Substitutions in an antibody Fv against a GFA family protein

The binder covered a patch of strands and loops on a GFA family protein from Hwanghaeella grinnelliae, where hydrophobic side chains lay among acidic and basic ones.

Target: MSDDRGGEHKGSCLCGGVRYTITGPLGGVTACHCRQCQKQTGLHFASIGVAFDDFRWDSEATLRRYRSSEKAERGFCCTCGSVLFWRNVMHDEIWITAGTLDQPTGVRIKQNVHTEFAGDFYTLPETTD

Starting Fv: VH: QVQLQQSGAELVRPGTSVKMSCKAAGYTSTEIVLGWIKQRPGHGLEWIGDIYIRDGLTNYNEKFKVKATLTADTSSVTAYMQLSSLTSEDSAIYYCTRPYGGAFGYWGQGTLVTVSA VL: DIVMTQSPSSLAMSVGQKVTLSCKSSQSLDYGPYSGNGLAWYQQKPGQSPKMLVYFVSNRYSGVPDRFIGSGSGTDFTLTISSVQAEDLADYFCQQDRDYRNTFGAGTKLELK

Here is the predicted structure of the unmutated complex.
């Protein structure tokens, strides 16, 4: 448990049926441009990685999980459709959708990944140091 | 809060097998991954593989895919590693690990394996 | 597999001095969904298990003193100890997990003069 910043960050799906709390500092946002991310979001998937020990669900009432490949799992709200997370089940962390965080978040997109698959209808988001 | 409890040291003969265990004490969920890392003096750290406790899904370092077999007992949240066809190069400390933020955040105390004729 | 090269192999320092440990990867390290989680640093004292210091390149693990600073990108990464203490005498390892396949550097031994 990180105690050097003490902060909490909350987030939810659009309807509130899925809610969560993250403890400690938030990392930088990564935008993933893979085809699965595009099909699920309509664009890229902007997320932050959070260790499971720093993450808790406050409500999973409308959370639905989809095993999108042998090792990948995606979570979304079955009522409102919000995309909540991606995870590799072989890793003890969750990639939470940045747009589901309560603002202000204090974070920026720092990296684009899998850009060779980016859709032809958009340009890559700008990144910061 | 999380403790990884590894089985005790093993003194074994070449050509035999050994099976060691790692229990994730203090866990209430089976949605965890346990990993195994080999350390020999002068050879640094080598990742062997990982196992997802809930369904036994594994990810191996290709170098160890024949040498090591990873299994799990979901009800006790325990991972096992069996090393086969032991040689002196298998003499090492074998650490059990659990990820934190995608790195090896938690480490067991290690299981010393000594392969001696 | 990605080769992690650490330098120097050993280093002798006095208490209070700044130490910079280098870790270079044979390929650029990405992090994110399907990529990996970047780079981590570990400390190992004699007779003990390794202890994580830094994950996600620069995030300090809980309880790790502020003097441990991870930085870098691409193929070049550093762990800086801003003011070395006697208890910092140890071996230091870096580790990458690009494509969720892990490799470690050979380590740097930090000794006190």
């Amino acid at each position: 448990m990180s105690d050097d910043r003490g902060g909490e960050h909350k987030g939810s799906c659009l309807c509130g049926g899925v809610r969560y709390t993250i403890t400690g500092p938030l990392g930088g946002v990564t935008a993933c441009h893979c085809r699965q991310c595009q099909k699920q979001t309509g664009l890229h998937f902007a997320s932050i990685g959070v260790a499971f020990d720093d993450f808790r669900w406050d409500s999973e009432a409308t959370l639905r999980r989809y095993r999108s490949s042998e090792k990948a799992e995606r979570g979304f709200c079955c009522t409102c459709g919000s995309v909540l997370f991606w995870r590799n089940v072989m890793h003890d962390e969750i990639w939470i959708t940045a747009g589901t965080l309560d603002q202000p978040t204090g974070v920026r997109i720092k990296q684009n990944v899998h850009t060779e698959f980016a859709g032809d209808f958009y340009t890559l988001p700008e990144t910061t140091d | 809060q999380v403790q990884l409890q590894q089985s005790g040291a093993e003194l074994v003969r070449p050509g035999t097998s050994v099976k060691m265990s790692c229990k994730a004490a203090g866990y209430t969920s089976t949605e965890i991954v346990l990993g195994w890392i080999k350390q020999r003096p002068g050879h640094g750290l080598e990742w062997i593989g990982d196992i997802y406790i809930r369904d036994g899904l594994t990810n191996y370092n290709e170098k160890f895919k024949v040498k090591a077999t990873l299994t799990a007992d979901t009800s006790s949240v325990t991972a096992y590693m069996q090393l086969s066809s032991l040689t002196s190069e298998d003499s090492a400390i074998y650490y059990c690990t659990r990820p934190y933020g995608g790195a090896f955040g938690y480490w067991g105390q290690g299981t010393l394996v000594t392969v001696s004729a | 597999d990605i080769v992690m090269t650490q330098s120097p192999s050993s280093l002798a320092m006095s208490v209070g001095q700044k130490v910079t440990l280098s870790c270079k990867s044979s390929q650029s390290l990405d992090y994110g969904p399907y990529s990996g989680n970047g780079l981590a640093w570990y400390q190992q004292k004699p007779g003990q298990s390794p202890k994580m210091l830094v994950y996600f390149v620069s995030n300090r693990y809980s309880g790790v003193p502020d003097r441990f600073i991870g930085s870098g990108s691409g193929t070049d990464f550093t762990l800086t100890i801003s003011s070395v203490q006697a208890e910092d005498l140890a071996d230091y390892f870096c580790q990458q997990d690009r494509d969720y396949r892990n490799t470690f550097g050979a380590g740097t031994k930090l000794e006190l003069k």

Every structure and change in binding here was computed, with nothing measured at the bench. Numbering is sequential along each chain. Binder residues are marked VH or VL, and unmarked residues are the target's. The baseline is the best design so far.

1. VH L57E + VL G32I ranked far worse than the starting baseline. VH Leu57 in CDR-H2 had rested against Glu70, Lys71 and Met90, while VL Gly32 in CDR-L1 grazed Thr30 and Trp95. The variant could not be placed reliably, so repulsion from Glu70 and crowding by isoleucine are only possible explanations.

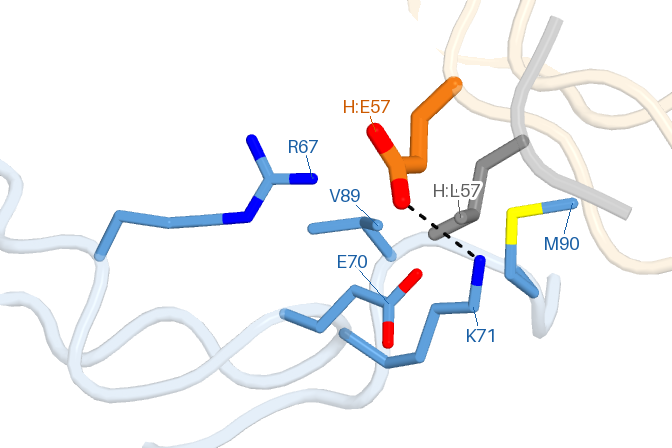
VH L57E near Glu70, Lys71 and Met90, with the old side chain gray, the new one orange and target residues blue. Only one of the repeated predictions is pictured each time, with dashes for its possible hydrogen bonds; the text goes by what most predictions agree on, which may be fewer bonds.

2. VL Y34R+Y100A was predicted to bind much more weakly. VL Tyr34 had packed against Cys34, Trp86 and His114 and hydrogen-bonded to Gln36, Arg74 and Trp86. VL Tyr100 in CDR-L3 had met Asn88 and His91. No dependable pose emerged, perhaps because neither replacement could reproduce that aromatic packing.

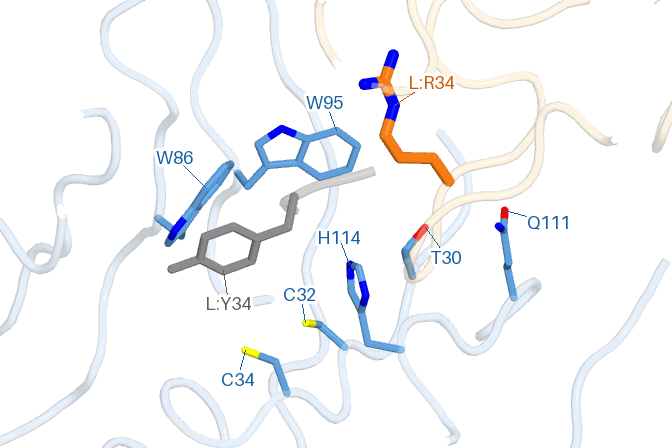
VL Y34R overlaid on the baseline pose, near target Cys34, Trp86 and His114.

3. VH V33E+R98K + VL Y34M+S35K came out far behind in the prediction. VH Val33 had touched Met90, VH Arg98 had formed salt bridges with Asp53 and Asp92, and VL Ser35 had hydrogen-bonded to His114. Charge beside Met90 or loss of the VL Tyr34 ring may have hurt, but the new pose was uncertain.

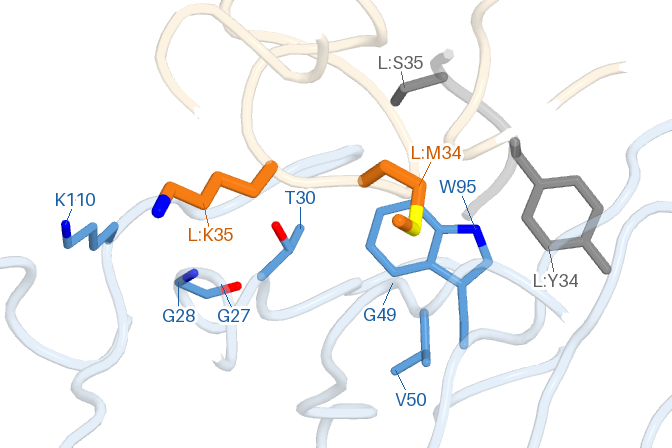
VL Y34M+S35K overlaid on the baseline pose, near Thr30, Gly49 and Trp95.

4. By the model, VH D50K+D55Y+G101I + VL D97E was far less likely to bind. VH Asp55 had paired with Arg67, a salt bridge tyrosine cannot make. The other positions had only brushed the target, and without a trustworthy pose the blame could not be divided.

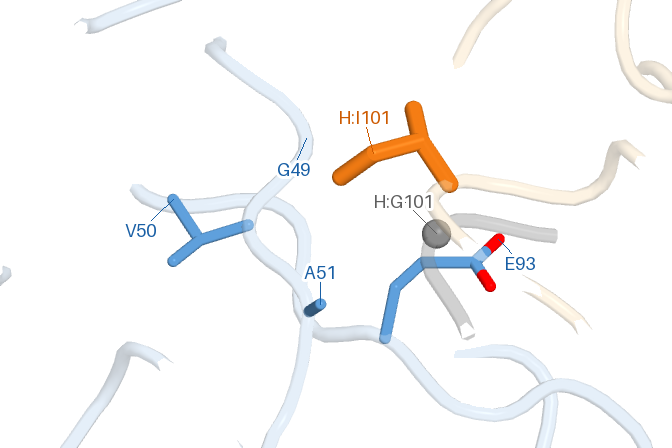
VH G101I beside Gly49, Val50, Ala51 and Glu93.

5. VH R98A + VL Y31M+S35R+S62L ranked about level with the baseline and was not kept. The pose shifted, and the VH Arg98 salt bridges vanished. VL Arg35 traded serine's His114 hydrogen bond for a Glu93 salt bridge and packing on Trp95. VL Met31 reached Gly28, Lys110 and Gln111, while VL Leu62 made no lasting contact. Gains may have offset losses.

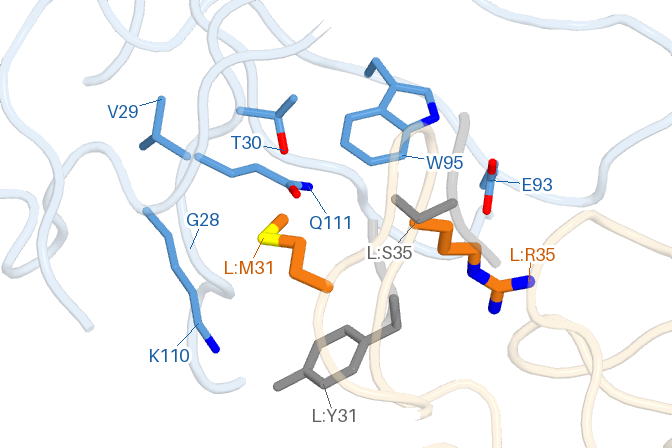
VL Y31M+S35R near Glu93, Trp95 and Gln111, with the old binder overlaid on the new pose.

6. VH Y27A+D55G+R98P + VL P33D was predicted to weaken binding greatly. It removed salt-bridge partners for Arg67, Asp53 and Asp92, and put a charge where VL Pro33 had nestled against Phe45, Trp86 and Trp95. Either change could have been costly, though no convincing complex was available to check.

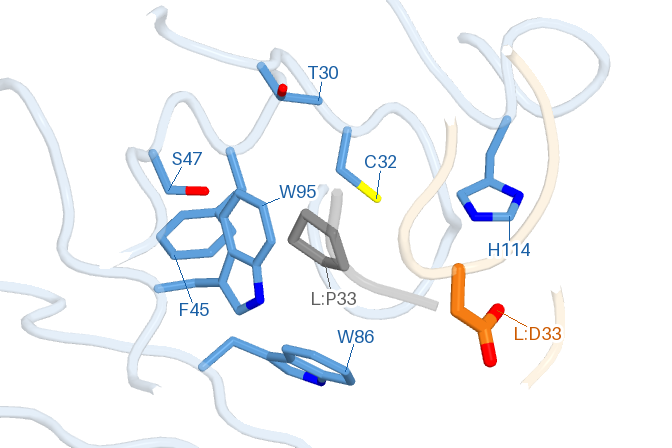
VL P33D overlaid on the baseline pose, among Phe45, Trp86 and Trp95.

7. VL D30S+P33F left predicted binding about the same, and the baseline stayed. VL Asp30 had been peripheral. VL Phe33 gave up proline's contacts to lie against Cys32, Val113 and His114, suggesting that another hydrophobic residue could find comparable packing nearby.

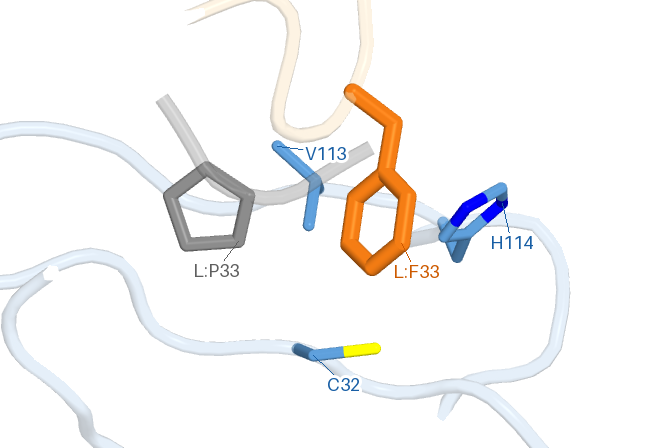
VL P33F near Cys32, Val113 and His114, with the old binder overlaid on the new pose.

8. With VH Y52D+R98K + VL Y31N+G32W, the design ranked far worse. VH Tyr52 had covered Val89, and VL Tyr31 had leaned on Gln111. Small polar replacements probably sacrificed that packing, and tryptophan may not have fitted in glycine's place, but the binder's position was unresolved.

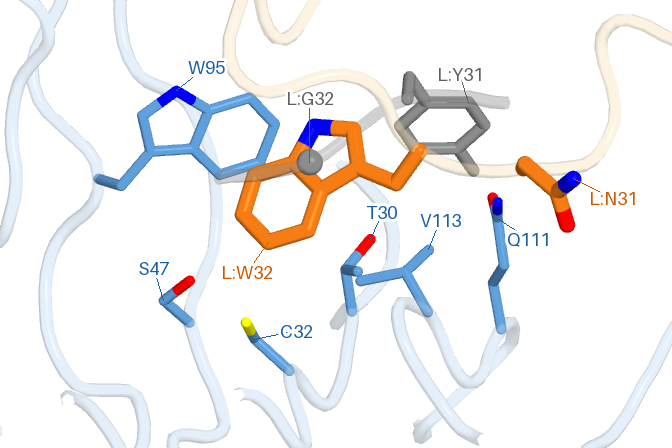
VL Y31N+G32W overlaid on the baseline pose, near Thr30, Trp95 and Gln111.

9. VL P33N+Y34P came out behind in the prediction. Both original CDR-L1 residues had contacted Trp86 and His114. Asparagine is more polar than proline, and proline lacks tyrosine's aromatic ring and hydroxyl, so the loop plausibly fitted less well. No reliable pose confirmed this.

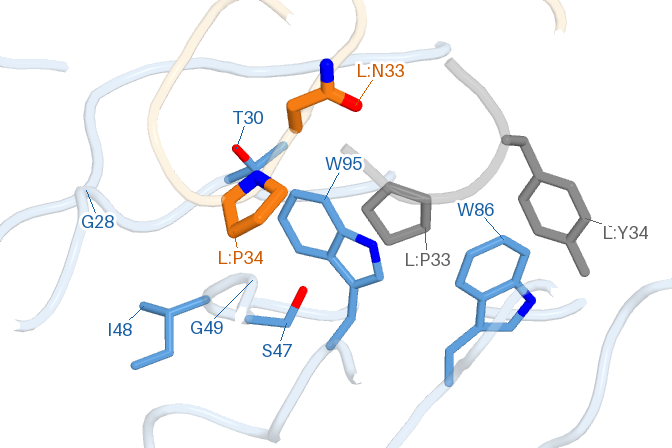
VL P33N+Y34P overlaid on the baseline pose, near Trp86 and Trp95.

10. VH Y100V + VL G32D+Y34P+R98Y was predicted to bind far more weakly. VH Tyr100 in CDR-H3 had packed against Ala51 and Asp53 and hydrogen-bonded to Asp54, whereas VL Arg98 had no regular partner. Losing two interface tyrosines was a plausible cause, although the variant found no clear placement.

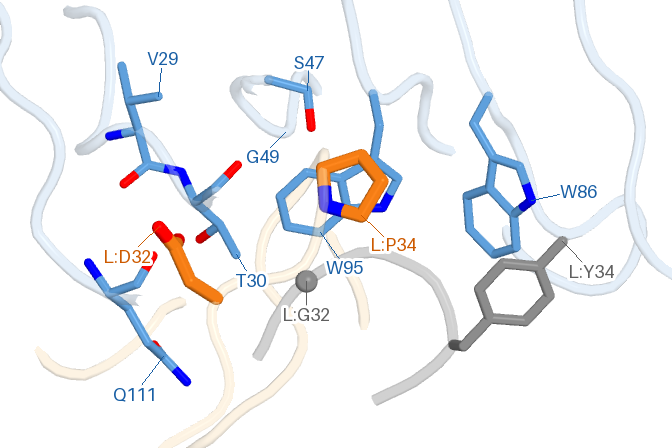
VL G32D+Y34P overlaid on the baseline pose, near Thr30, Trp86 and Trp95.

11. VH P99R+G101W was predicted to bind much more tightly and became the baseline. VH Gly101 had only skimmed the surface, but tryptophan spread over Gly49, Val50, Ala51 and Glu93. Small strand residues leave room for a broad ring, which may explain the gain, though neither substitution was tested alone. VH Arg99 merely grazed Asp92, where proline had packed. The pose also shifted, bringing VL Tyr34 against Trp95 and Val113.

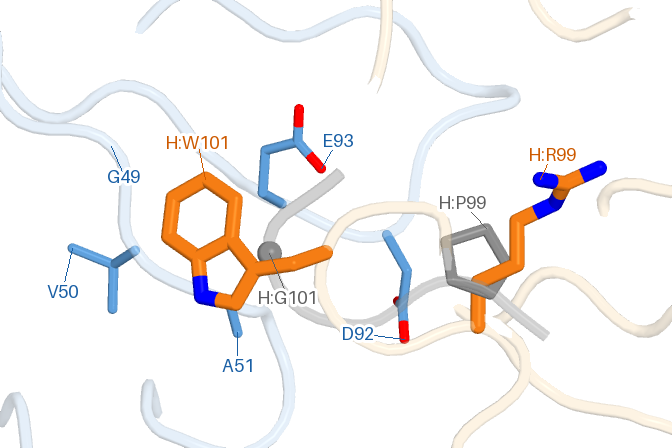
VH P99R+G101W beside Gly49, Val50, Ala51, Asp92 and Glu93.

12. VH Y52H + VL G36E ranked far worse than the new baseline. The smaller histidine made only glancing contact with Val89, and VH Leu57 lost Glu70. VL Glu36 found no partner, where glycine had brushed His91. As in round 8, poorer coverage of Val89 may have contributed.

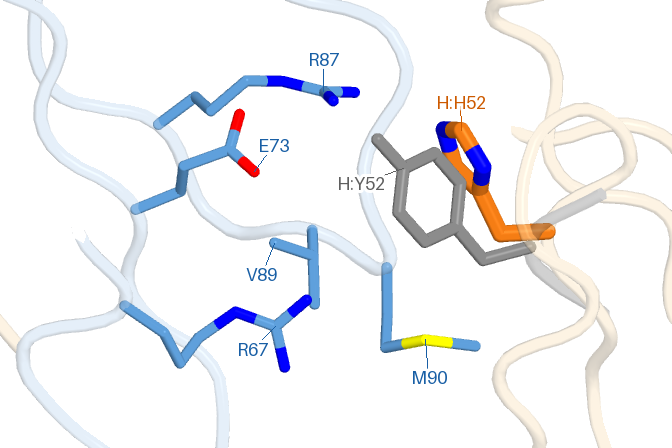
VH Y52H near Arg87, Val89 and Met90.

13. VH L57M+Y100L fell far behind in the prediction. Methionine kept leucine's partners and added Val89, while VH Leu100 retained Ala51 and added Asp92. VL Tyr34 lost Val113 and VL Tyr100 lost His91, but other contacts appeared, so the contacts did not readily explain the drop.

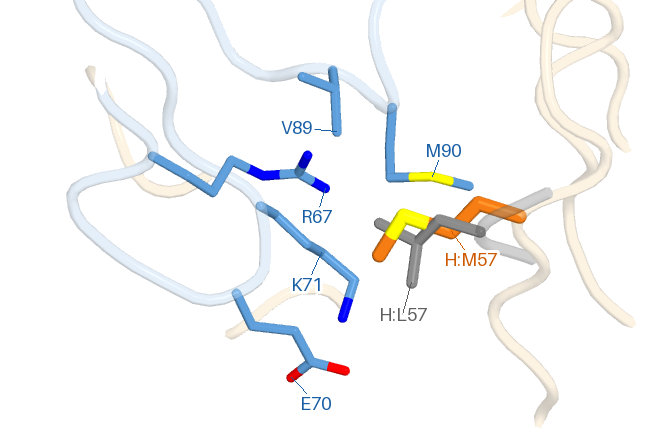
VH L57M near Glu70, Lys71, Val89 and Met90.

14. VH V33T+G102L + VL Y31M+G32P came out ahead in the prediction and was carried forward. In CDR-H1, VH Thr33 preserved valine's packing on Met90 and added a hydrogen bond to the Val89 backbone, as a similarly sized residue with a hydroxyl can. VH Leu102 settled against His91, which glycine had scarcely reached. VL Met31 and VL Pro32 made little or no contact, so the VH pair seemed the likelier cause, without being isolated.

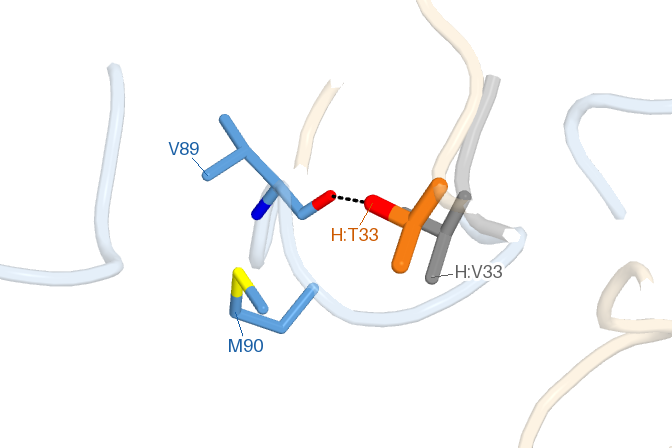
VH V33T beside Val89 and Met90.

15. VL N37S+Y100G made no clear difference to the ranking and was not adopted. VL Asn37 had no persistent contact by then, but VL Tyr100 had packed against Lys71, Asn88 and His91 and hydrogen-bonded to Asn88. Glycine lost all of this, suggesting that those contacts contributed less than their appearance implied.

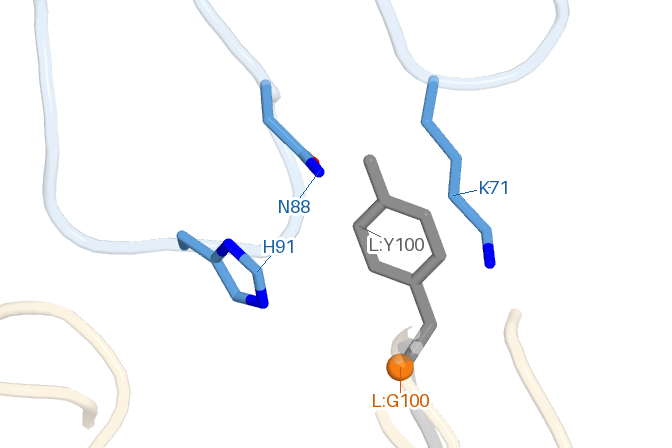
VL Y100G near Lys71, Asn88 and His91.

The best design came from round 14 and ranked far better than the start, carrying VH V33T+P99R+G101W+G102L + VL Y31M+G32P.

Final Fv: VH: QVQLQQSGAELVRPGTSVKMSCKAAGYTSTEITLGWIKQRPGHGLEWIGDIYIRDGLTNYNEKFKVKATLTADTSSVTAYMQLSSLTSEDSAIYYCTRRYWLAFGYWGQGTLVTVSA VL: DIVMTQSPSSLAMSVGQKVTLSCKSSQSLDMPPYSGNGLAWYQQKPGQSPKMLVYFVSNRYSGVPDRFIGSGSGTDFTLTISSVQAEDLADYFCQQDRDYRNTFGAGTKLELK

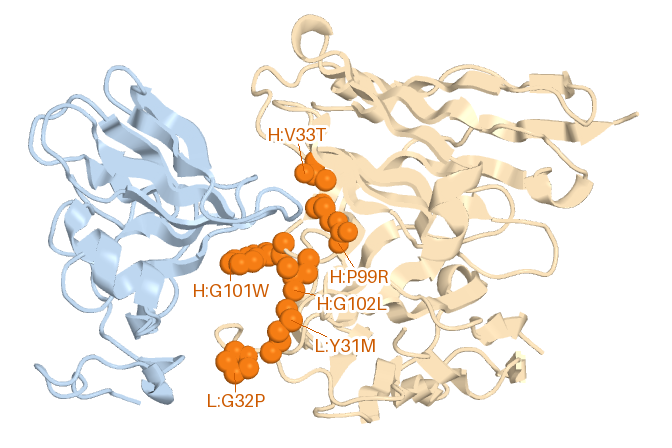
The final complex, with the target pale blue, the binder pale orange and side chains that differ from the start as orange spheres.

The predictions favored an interface carried largely by VH. In CDR-H3, that meant a large aromatic at VH 101 over Gly49 to Ala51, a hydrophobic residue at VH 102 against His91, arginine at VH 99 beside Asp92, and tyrosine at VH 100 reaching Asp54. Around Val89 and Met90, they favored a small hydrogen-bonding residue at VH 33, tyrosine at VH 52 and leucine at VH 57, with an acid at VH 55 facing Arg67. Because substitutions always came in groups, each preference is an inference.

Changes to avoid, by these predictions, were acids at VH 33, 52 or 57, loss of VH Asp55, and replacement of VL Tyr34, which ended against Glu93 and Trp95. VH Arg98, VL Pro33 and VL Tyr100 looked more negotiable, since each was replaced in one combination without a clear predicted cost.